# An antibody against a DUF1659 helix and strand

How does an antibody hold a surface that is oily in the middle and charged at the edges? That was the problem posed by this DUF1659 domain-containing protein from Lactobacillaceae, where a helix and a neighbouring strand presented hydrophobic side chains among acidic and basic ones.

The target sequence was: MKKTWIKANATYTMVGAGHEKGLRRNFTNVVEDVSDEQLTKFGAVLADLSGDSFEKVVVNNATIIAE

The starting antibody Fv was: VH: EVQLVESGGGLVQPGGSLRLSCAASGFTSDVLLMSWVRQAPGKGLEWVATINIARGSIYYLDSVKGRFTISRDSSKNTLYLQMNSLRAEDTAVYYCAPLDENGEFYWGQGTLVTVSS VL: DIQMTQSPSSLSASVGDRVTITCKASQNINSYFAWYQQKPGKAPKTLIYLAFARQTGVPSRFSGSGSGTDFTLTISSLQPEDFATYFCLQFNGGLGTFGQGTKVEIK

Predicted starting complex, target first:
Amino acid sequence: MKKTWIKANATYTMVGAGHEKGLRRNFTNVVEDVSDEQLTKFGAVLADLSGDSFEKVVVNNATIIAE
Amino acid sequence: EVQLVESGGGLVQPGGSLRLSCAASGFTSDVLLMSWVRQAPGKGLEWVATINIARGSIYYLDSVKGRFTISRDSSKNTLYLQMNSLRAEDTAVYYCAPLDENGEFYWGQGTLVTVSS
Amino acid sequence: DIQMTQSPSSLSASVGDRVTITCKASQNINSYFAWYQQKPGKAPKTLIYLAFARQTGVPSRFSGSGSGTDFTLTISSLQPEDFATYFCLQFNGGLGTFGQGTKVEIK
């Protein structure tokens, strides 16, 4: 049984004036070993740079499991 | 495709002035801020100035405060750097570096400023 | 102000080697962090942005790790085209700070 990680993305939801229901930003090519701390720190960075508030991040990983 | 074209560099005597321009096109995401970053020959990169559109603020490297002015013309999508009272230490390649809302910095090919007698 | 100290300043390695470059911040950073590659006479090219995301078109042999004060760029199997200078960057929305650079030479 061989497990091979392929890729990940992170989808950030930012809220603020003009995006009260949330504006989504998707980041591809996320490294395999990204930590929760890195992900949440980047949400704070995006909020600081854009003037919006960081609501959440969803990380999607793709992994192949083959015989 | 994002394209950045810096221009306005050249040879100037100490105490002289130059105005750099950066024409930007092809952005599909909002630009949060635009910066000038320079690299002296054989040296590392140094941040010079930022116009932060999202914060409504402007920042300068201490050594250029009072001499350099960053500005933009949103109708032409062009960034400027007015450089006055130039010194030999200002000799560098100057890069235009926008940051988009996806957290990606873009870099032009740079324009060379040489300050020499 | 945050200072970024890169190490080593230069290194020589063979094609296929694993190369590790580190960047140390003078204090904990909660800001934008990125790794750049620069070849002579060219503009910097983004490798890893946001501490954890590879730029489109960057090979998977490049990876970034670390947080707080200690950050690492790893090239898992050095290729001839990886001969370049590598810089780290932290950016707080105003002015950024680059590391001094690490020149990678292939034996």
């Amino acid at each position: 049984m061989k497990k091979t990680w392929i890729k990940a993305n992170a989808t950030y939801t930012m809220v603020g004036a003009g995006h009260e229901k949330g504006l989504r930003r998707n980041f591809t090519n996320v490294v395999e070993d990204v930590s929760d701390e890195q992900l949440t720190k980047f949400g704070a960075v995006l909020a600081d740079l854009s003037g919006d508030s960081f609501e959440k991040v969803v990380v999607n990983n793709a992994t192949i499991i083959a015989e | 495709e994002v394209q950045l074209v810096e221009s306005g560099g050249g040879l100037v005597q100490p105490g002289g002035s130059l105005r750099l321009s950066c024409a930007a096109s092809g952005f599909t995401s909002d630009v949060l801020l635009m910066s000038w970053v320079r690299q002296a020959p054989g040296k590392g990169l140094e941040w010079v100035a930022t116009i932060n559109i999202a914060r409504g603020s402007i920042y300068y490297l201490d050594s250029v405060k009072g001499r350099f002015t960053i500005s933009r013309d949103s109708s032409k999508n062009t960034l400027y750097l007015q450089m006055n009272s130039l010194r030999a230490e200002d000799t560098a390649v100057y890069y235009c570096a926008p940051l988009d809302e996806n957290g990606e910095f873009y870099w032009g090919q740079g324009t060379l400023v040489t300050v020499s007698s | 102000d945050i200072q970024m100290t890169q190490s080593p300043s230069s290194l020589s390695a063979s094609v296929g080697d694993r190369v590790t470059i580190t960047c140390k911040a003078s204090q904990n950073i909660n800001s934008y962090f990125a790794w750049y590659q620069q070849k002579p006479g060219k503009a910097p090219k983004t490798l890893i942005y946001l501490a954890f995301a590879r730029q489109t078109g960057v090979p998977s042999r490049f990876s970034g790790s670390g947080s707080g004060t200690d950050f690492t760029l790893t090239i898992s199997s050095l290729q001839p085209e990886d001969f370049a200078t590598y810089f780290c960057l932290q950016f707080n929305g105003g002015l950024g700070t680059f590391g001094q650079g690490t020149k990678v030479e292939i034996k």

Every structure and verdict here came from prediction, and no affinity was measured. Residues marked HC or LC belong to the antibody's heavy or light chain, each numbered sequentially; unmarked residues belong to the target. Each candidate was built from, and compared with, the best design so far, which I'll call the reference.

## The helix face and the adjoining strand

We began with two replacements, HC Leu99Met and LC Ser31Tyr, where the original residues only grazed Leu49 and Val45, respectively. The resulting antibody was predicted to bind more tightly than the starting design, and became the reference. HC Met99 packed on Leu49, while LC Tyr31 lay against Val45, Asp48 and Leu49 and hydrogen-bonded to Asp48. Longer reach probably helped, though the credit could not be divided.

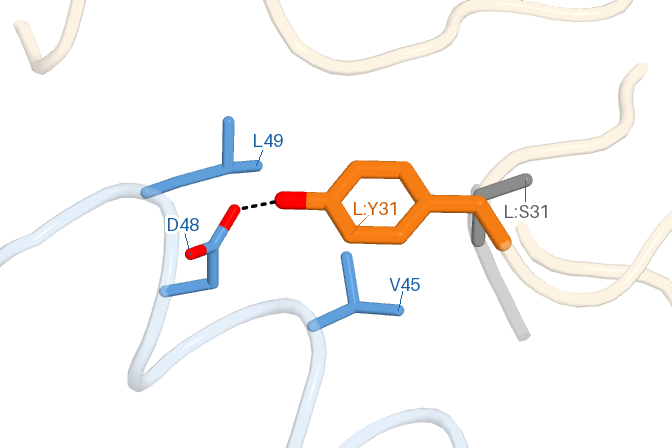
LC Ser31Tyr beside Val45, Asp48 and Leu49, with the old side chain gray, the new one orange and target residues blue. In every panel, a dashed line is a polar contact in that particular model; the text goes by what most predictions agree on, which may be fewer bonds.

Next came LC Tyr49Ile, at a framework residue that rested on Phe27. This replacement compromised the predicted affinity, and the complex could not be modelled with confidence. A branched aliphatic side chain may be a poor substitute for one ring meeting another.

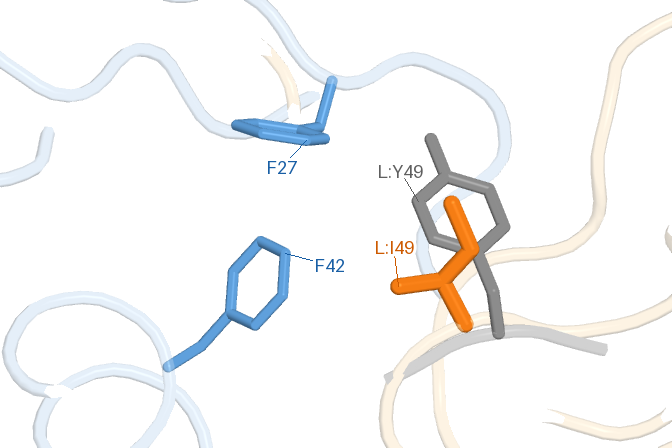
LC Tyr49Ile near Phe27 and Phe42.

HC Glu101Leu, HC Gly103Asp and LC Phe52Ile arrived together. HC Glu101 had a backbone hydrogen bond with Arg25, and HC Gly103 brushed Leu46. LC Phe52 packed against Val30, Val34, Gln38, Leu39 and Phe42, with a main-chain hydrogen bond to Val31. The candidate's modelled grip loosened greatly, and no reliable pose emerged. Losing so well-embedded a ring was a plausible cause, but so was either HC replacement.

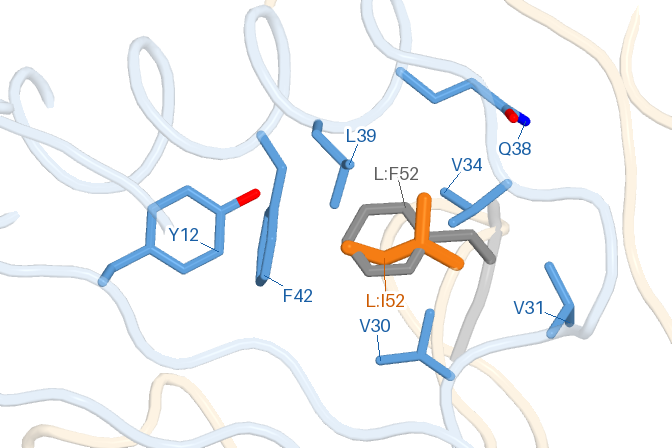
LC Phe52Ile among Val30, Val34, Gln38, Leu39 and Phe42.

## The light-chain loops

LC Asn30Arg replaced a residue that only just reached Lys41. The result was a far looser predicted binder than the reference, with no trustworthy pose. A long, charged side chain may have been hard to accommodate at this edge.

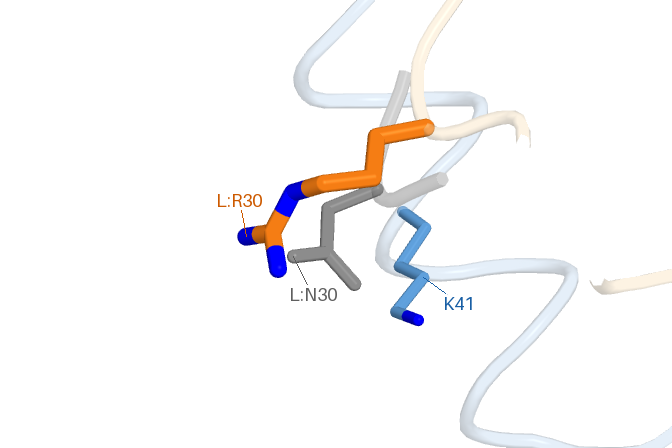
LC Asn30Arg beside Lys41.

The following candidate combined LC Asn30Asp, LC Tyr31Ser and LC Phe33Leu. Of the old residues, the first skimmed Lys41, the second covered Val45, Asp48 and Leu49, and the third made no steady contact. Together the replacements lowered the computed affinity and left the pose uncertain. Giving up the tyrosine's packing and hydrogen bond may have contributed.

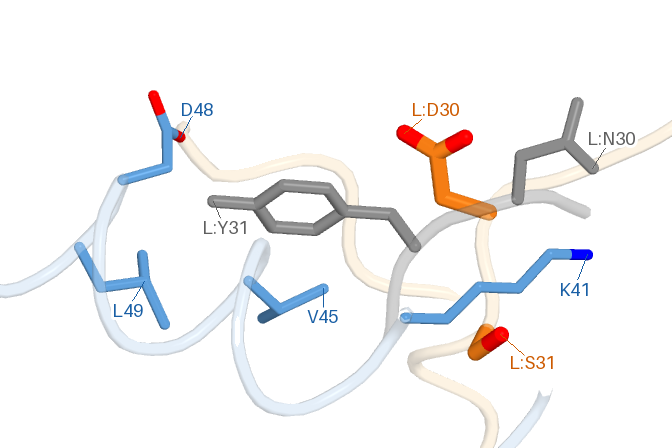
LC Tyr31Ser and LC Asn30Asp, laid onto the earlier pose, with Lys41, Val45, Asp48 and Leu49.

LC Gln55Asn and LC Phe91Asp changed residues that lightly touched Asn29 and Leu49, respectively. The predicted hold weakened sharply, and the antibody found no convincing placement. A carboxylate beside a leucine would be costly to strip of water, although this pairing did not isolate that effect.

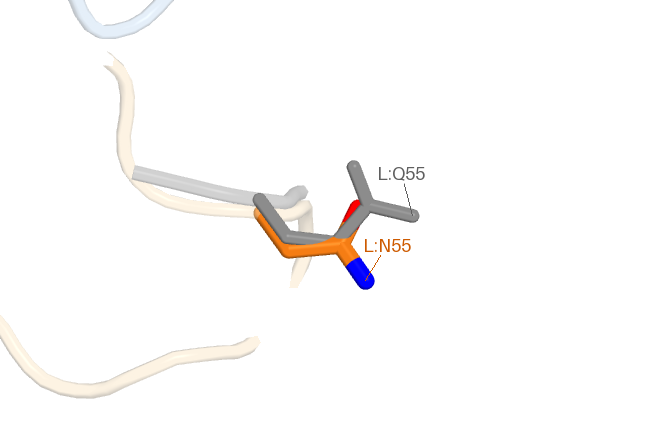
LC Gln55Asn, with no target residue close enough to be drawn.

Then LC Tyr31Ser, removing the ring from Val45, Asp48 and Leu49, was paired with LC Asn92Lys, at a position without lasting target contact. This candidate was expected to bind far more loosely, and its pose was unresolved. The lost ring was again a suspect, as was the added charge.

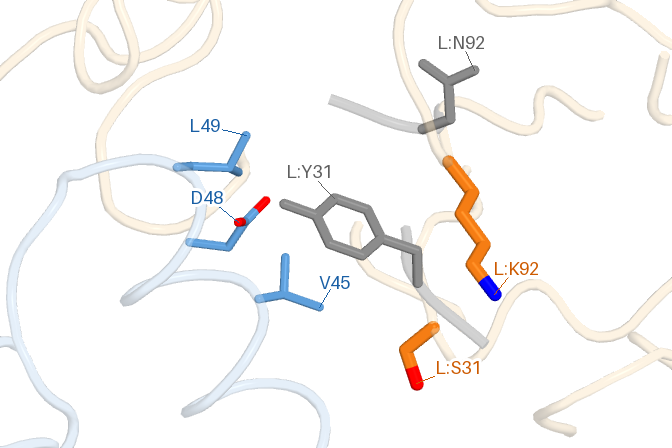
LC Tyr31Ser and LC Asn92Lys, laid onto the earlier pose, with Val45, Asp48 and Leu49.

What about LC Asn30Asp alone, at that glancing contact with Lys41? It reduced the predicted affinity and gave no dependable pose. You might have expected an acid to welcome a lysine, but with arginine also disfavoured, the position seemed to dislike charge of either sign.

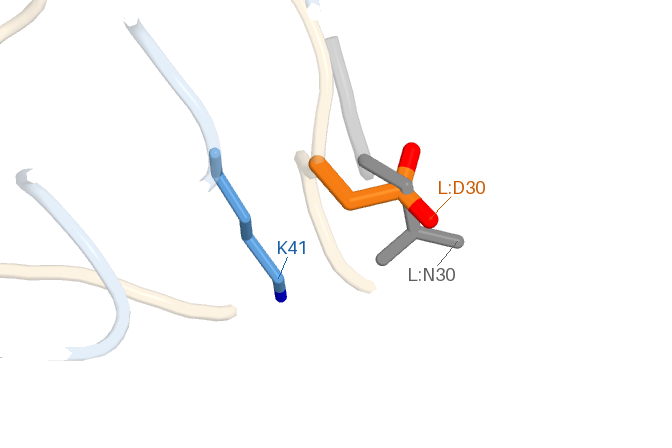
LC Asn30Asp beside Lys41.

LC Gly93Leu added a side chain where glycine had barely met Leu49. The modelled grip slackened, and the pose was doubtful. Perhaps there was no room for leucine, or the loop needed glycine's backbone freedom.

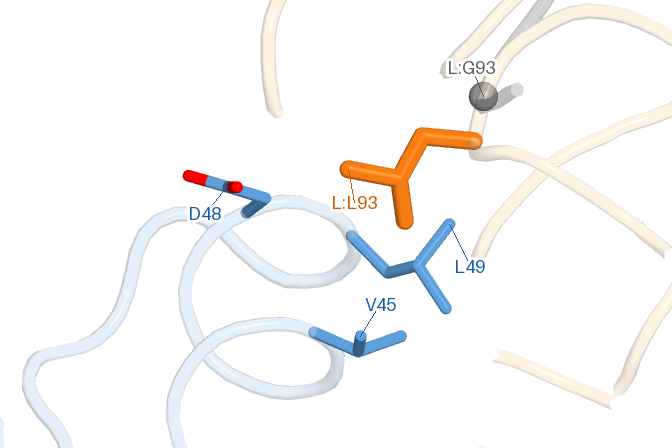
LC Gly93Leu near Val45, Asp48 and Leu49.

LC Tyr31Arg and LC Tyr49Phe altered two tyrosines, the first lying on Val45, Asp48 and Leu49, the second on Phe27. The result was a looser predicted binder without a secure pose. Arginine could in principle pair with Asp48 but might cover the hydrophobic neighbours poorly; the other position's missing hydroxyl could also have mattered.

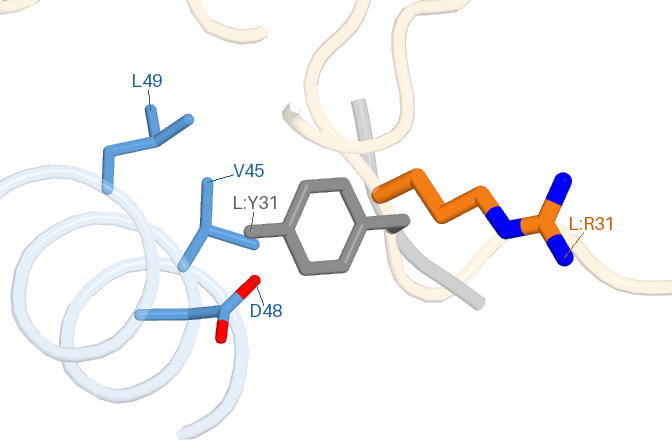
LC Tyr31Arg facing Val45, Asp48 and Leu49.

## The rim, from Asn29 to Asp48

LC Arg54Pro replaced a residue that hydrogen-bonded to Asn29 through the backbone. It improved the predicted affinity, and this candidate became the reference. The proline merely brushed Thr28 and Asn29, but the whole pose shifted. HC Asn102 gained packing and a backbone hydrogen bond with Arg25, and LC Asn30 settled on Val45. Meanwhile HC Leu32 and HC Ala54 left Ser50, and HC Arg55 stopped packing on Asp48. Proline may have stiffened the loop favourably; its own contacts did not explain the gain.

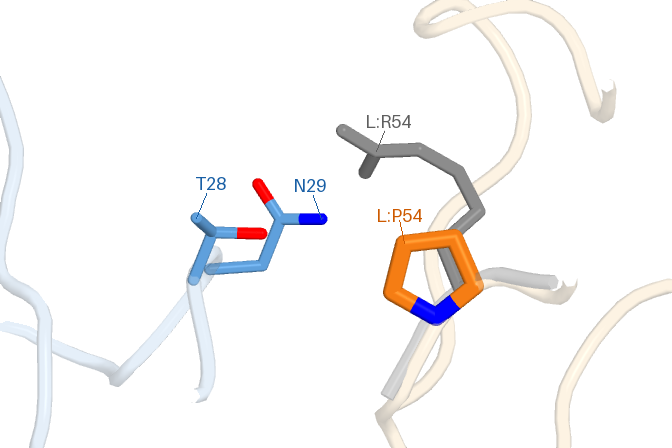
LC Arg54Pro near Thr28 and Asn29, with the old binder laid onto the new pose.

With LC Asn30 now resting on Val45, the next replacement was LC Asn30Glu. The computed grip loosened. Glutamate hardly touched Val45, consistent with a charged group being ill suited to this hydrophobic margin.

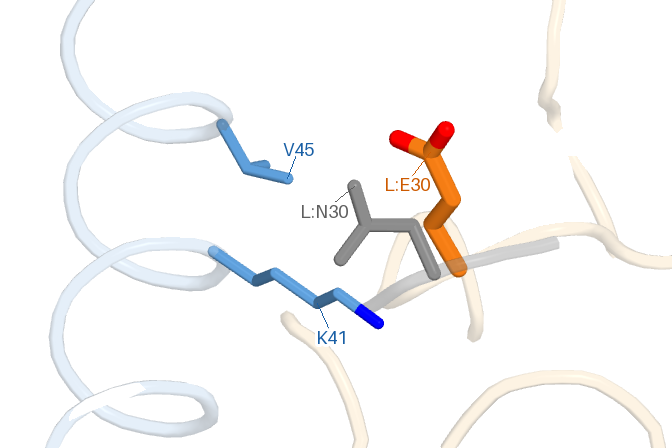
LC Asn30Glu beside Lys41 and Val45.

HC Asn52Arg changed a residue with no steady target contact. The resulting antibody was a tighter predicted binder and took over as the reference. The arginine only grazed Asp48 and Leu49, but HC Leu32 and HC Ala54 returned to Ser50, and HC Met99 packed on Leu49 again. HC Asn102 lost its contacts with Arg25, and LC Tyr31 left Val45. Attraction toward Asp48 may have helped seat the heavy chain, though the new arginine showed no salt bridge.

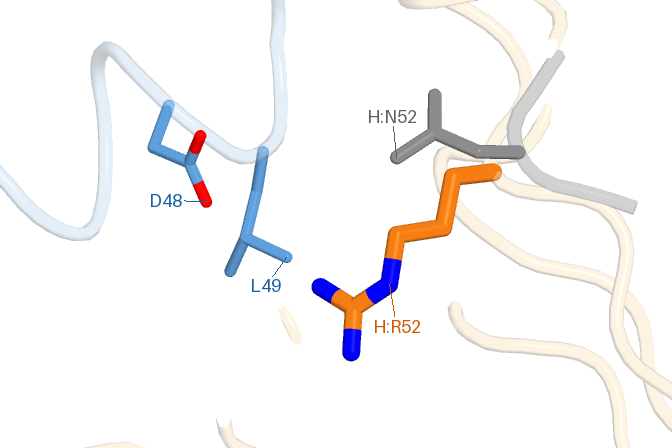
HC Asn52Arg near Asp48 and Leu49, with the old binder laid onto the new pose.

## The phenylalanines and the neighbouring helix turns

LC Phe52Gln replaced a ring that by now packed on Phe27 and Phe42. Predicted affinity fell steeply. Glutamine made no stable contact, and new packing by LC Tyr31 on Val45 and LC Tyr32 on Asp48 did not compensate. This single replacement suggested that the patch needed a large hydrophobic partner.

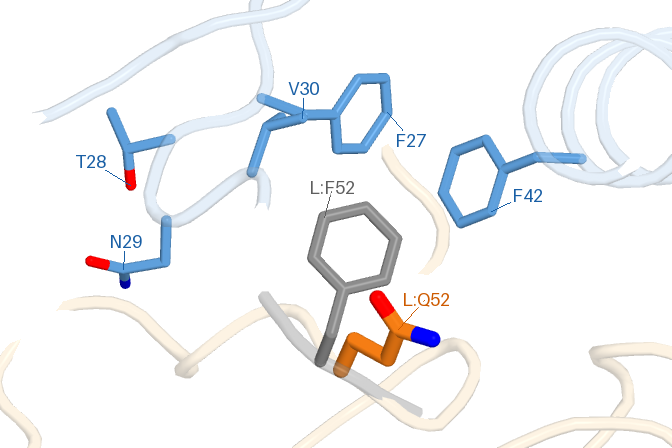
LC Phe52Gln near Phe27, Asn29, Val30 and Phe42.

LC Tyr32Arg came with LC Phe52Ser. The tyrosine had packed on Val45 and Leu49 and hydrogen-bonded to Asp48, while the phenylalanine met Phe27 and Phe42. The modelled hold became far weaker, with no credible pose. Losing the LC Phe52 ring might have been enough, so the arginine's share was unknown.

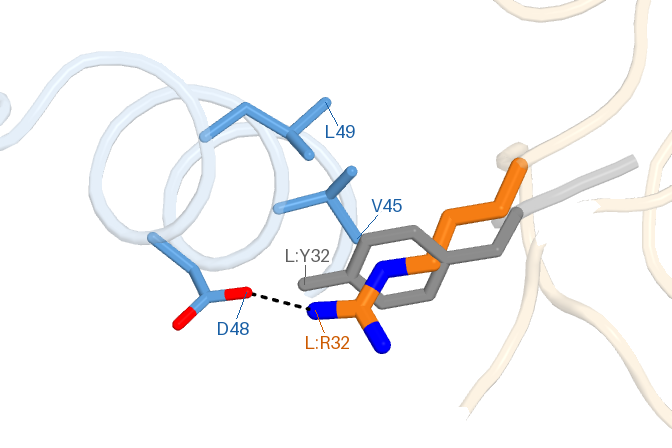
LC Tyr32Arg facing Val45, Asp48 and Leu49.

Another candidate carried HC Gly56Asn, HC Glu104Ser and LC Ala53Val. Neither HC position had steady contact, and the alanine just reached Phe27 and Thr28. It was predicted to bind more tightly and became the reference. LC Val53 packed on Phe27, LC Phe52 traded Phe27 for Val30, and LC Gly64 gained a backbone hydrogen bond with Asn29. Valine plausibly filled a gap, but the HC replacements, still out of contact, could have helped indirectly.

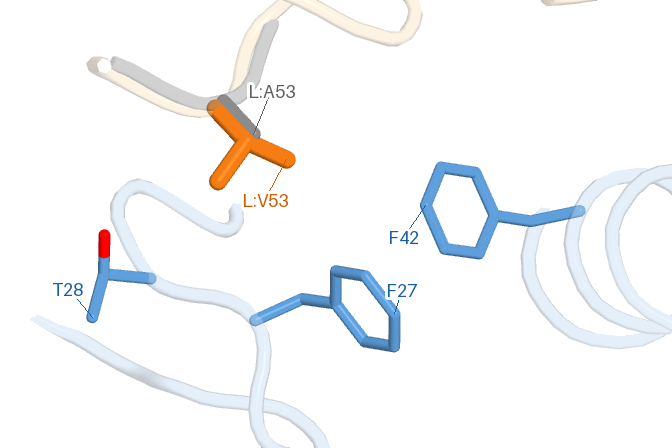
LC Ala53Val beside Phe27, Thr28 and Phe42.

LC Asn30Ser shortened the residue resting on Val45. Predicted affinity was roughly conserved, so the reference stayed. Serine touched Lys41 and Val45 only lightly, suggesting that being small and neutral mattered more here than close packing.

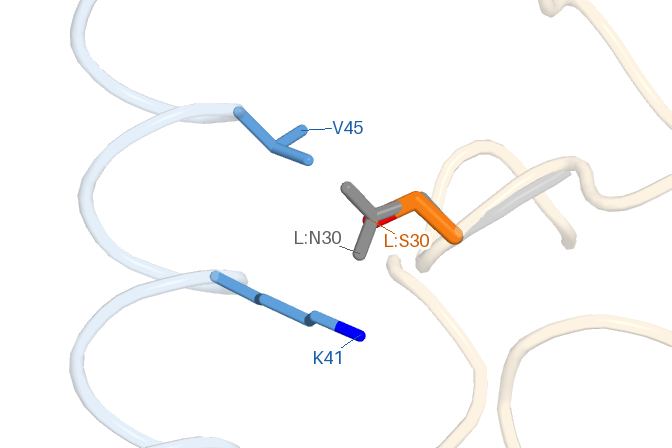
LC Asn30Ser beside Lys41 and Val45.

## The interface as a whole

The best design carried HC Asn52Arg, Gly56Asn, Leu99Met and Glu104Ser, with LC Ser31Tyr, Ala53Val and Arg54Pro. It had a confidently modelled interface and was predicted to bind far better than the starting antibody.

Its sequence was: VH: EVQLVESGGGLVQPGGSLRLSCAASGFTSDVLLMSWVRQAPGKGLEWVATIRIARNSIYYLDSVKGRFTISRDSSKNTLYLQMNSLRAEDTAVYYCAPMDENGSFYWGQGTLVTVSS VL: DIQMTQSPSSLSASVGDRVTITCKASQNINYYFAWYQQKPGKAPKTLIYLAFVPQTGVPSRFSGSGSGTDFTLTISSLQPEDFATYFCLQFNGGLGTFGQGTKVEIK

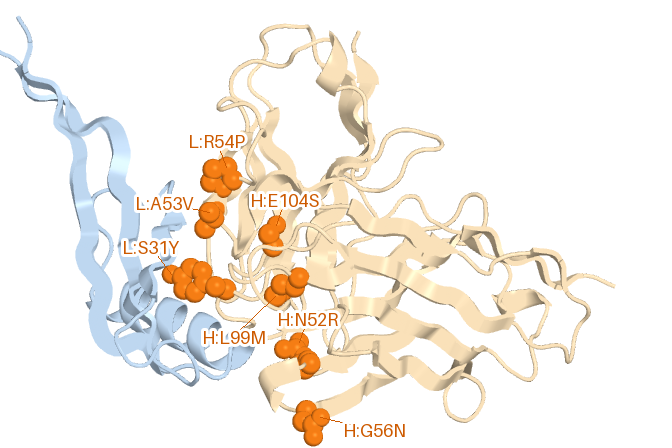
The final complex, with the target pale blue, the binder pale orange and side chains that differ from the start as orange spheres.

So what did this target want? The predictions favoured hydrophobic cover over Phe27, Val30 and Phe42, supplied by an aromatic LC Phe52 together with LC Tyr49, Leu50 and Val53. Along the helix they favoured tyrosines: LC Tyr31 ended on Lys41 and Phe42, while LC Tyr32 covered Val45 and Leu49 and hydrogen-bonded to Asp48. HC Leu32, HC Met99 and LC Phe91 also enclosed Leu49.

At the edges, the favoured design kept salt bridges from HC Arg55 to Asp48 and from HC Glu101 to Arg25, and benefited from HC Arg52 and LC Pro54. The predictions argued against charge at LC position 30, leucine in place of LC Gly93, and giving up the rings of LC Tyr49 and LC Phe52.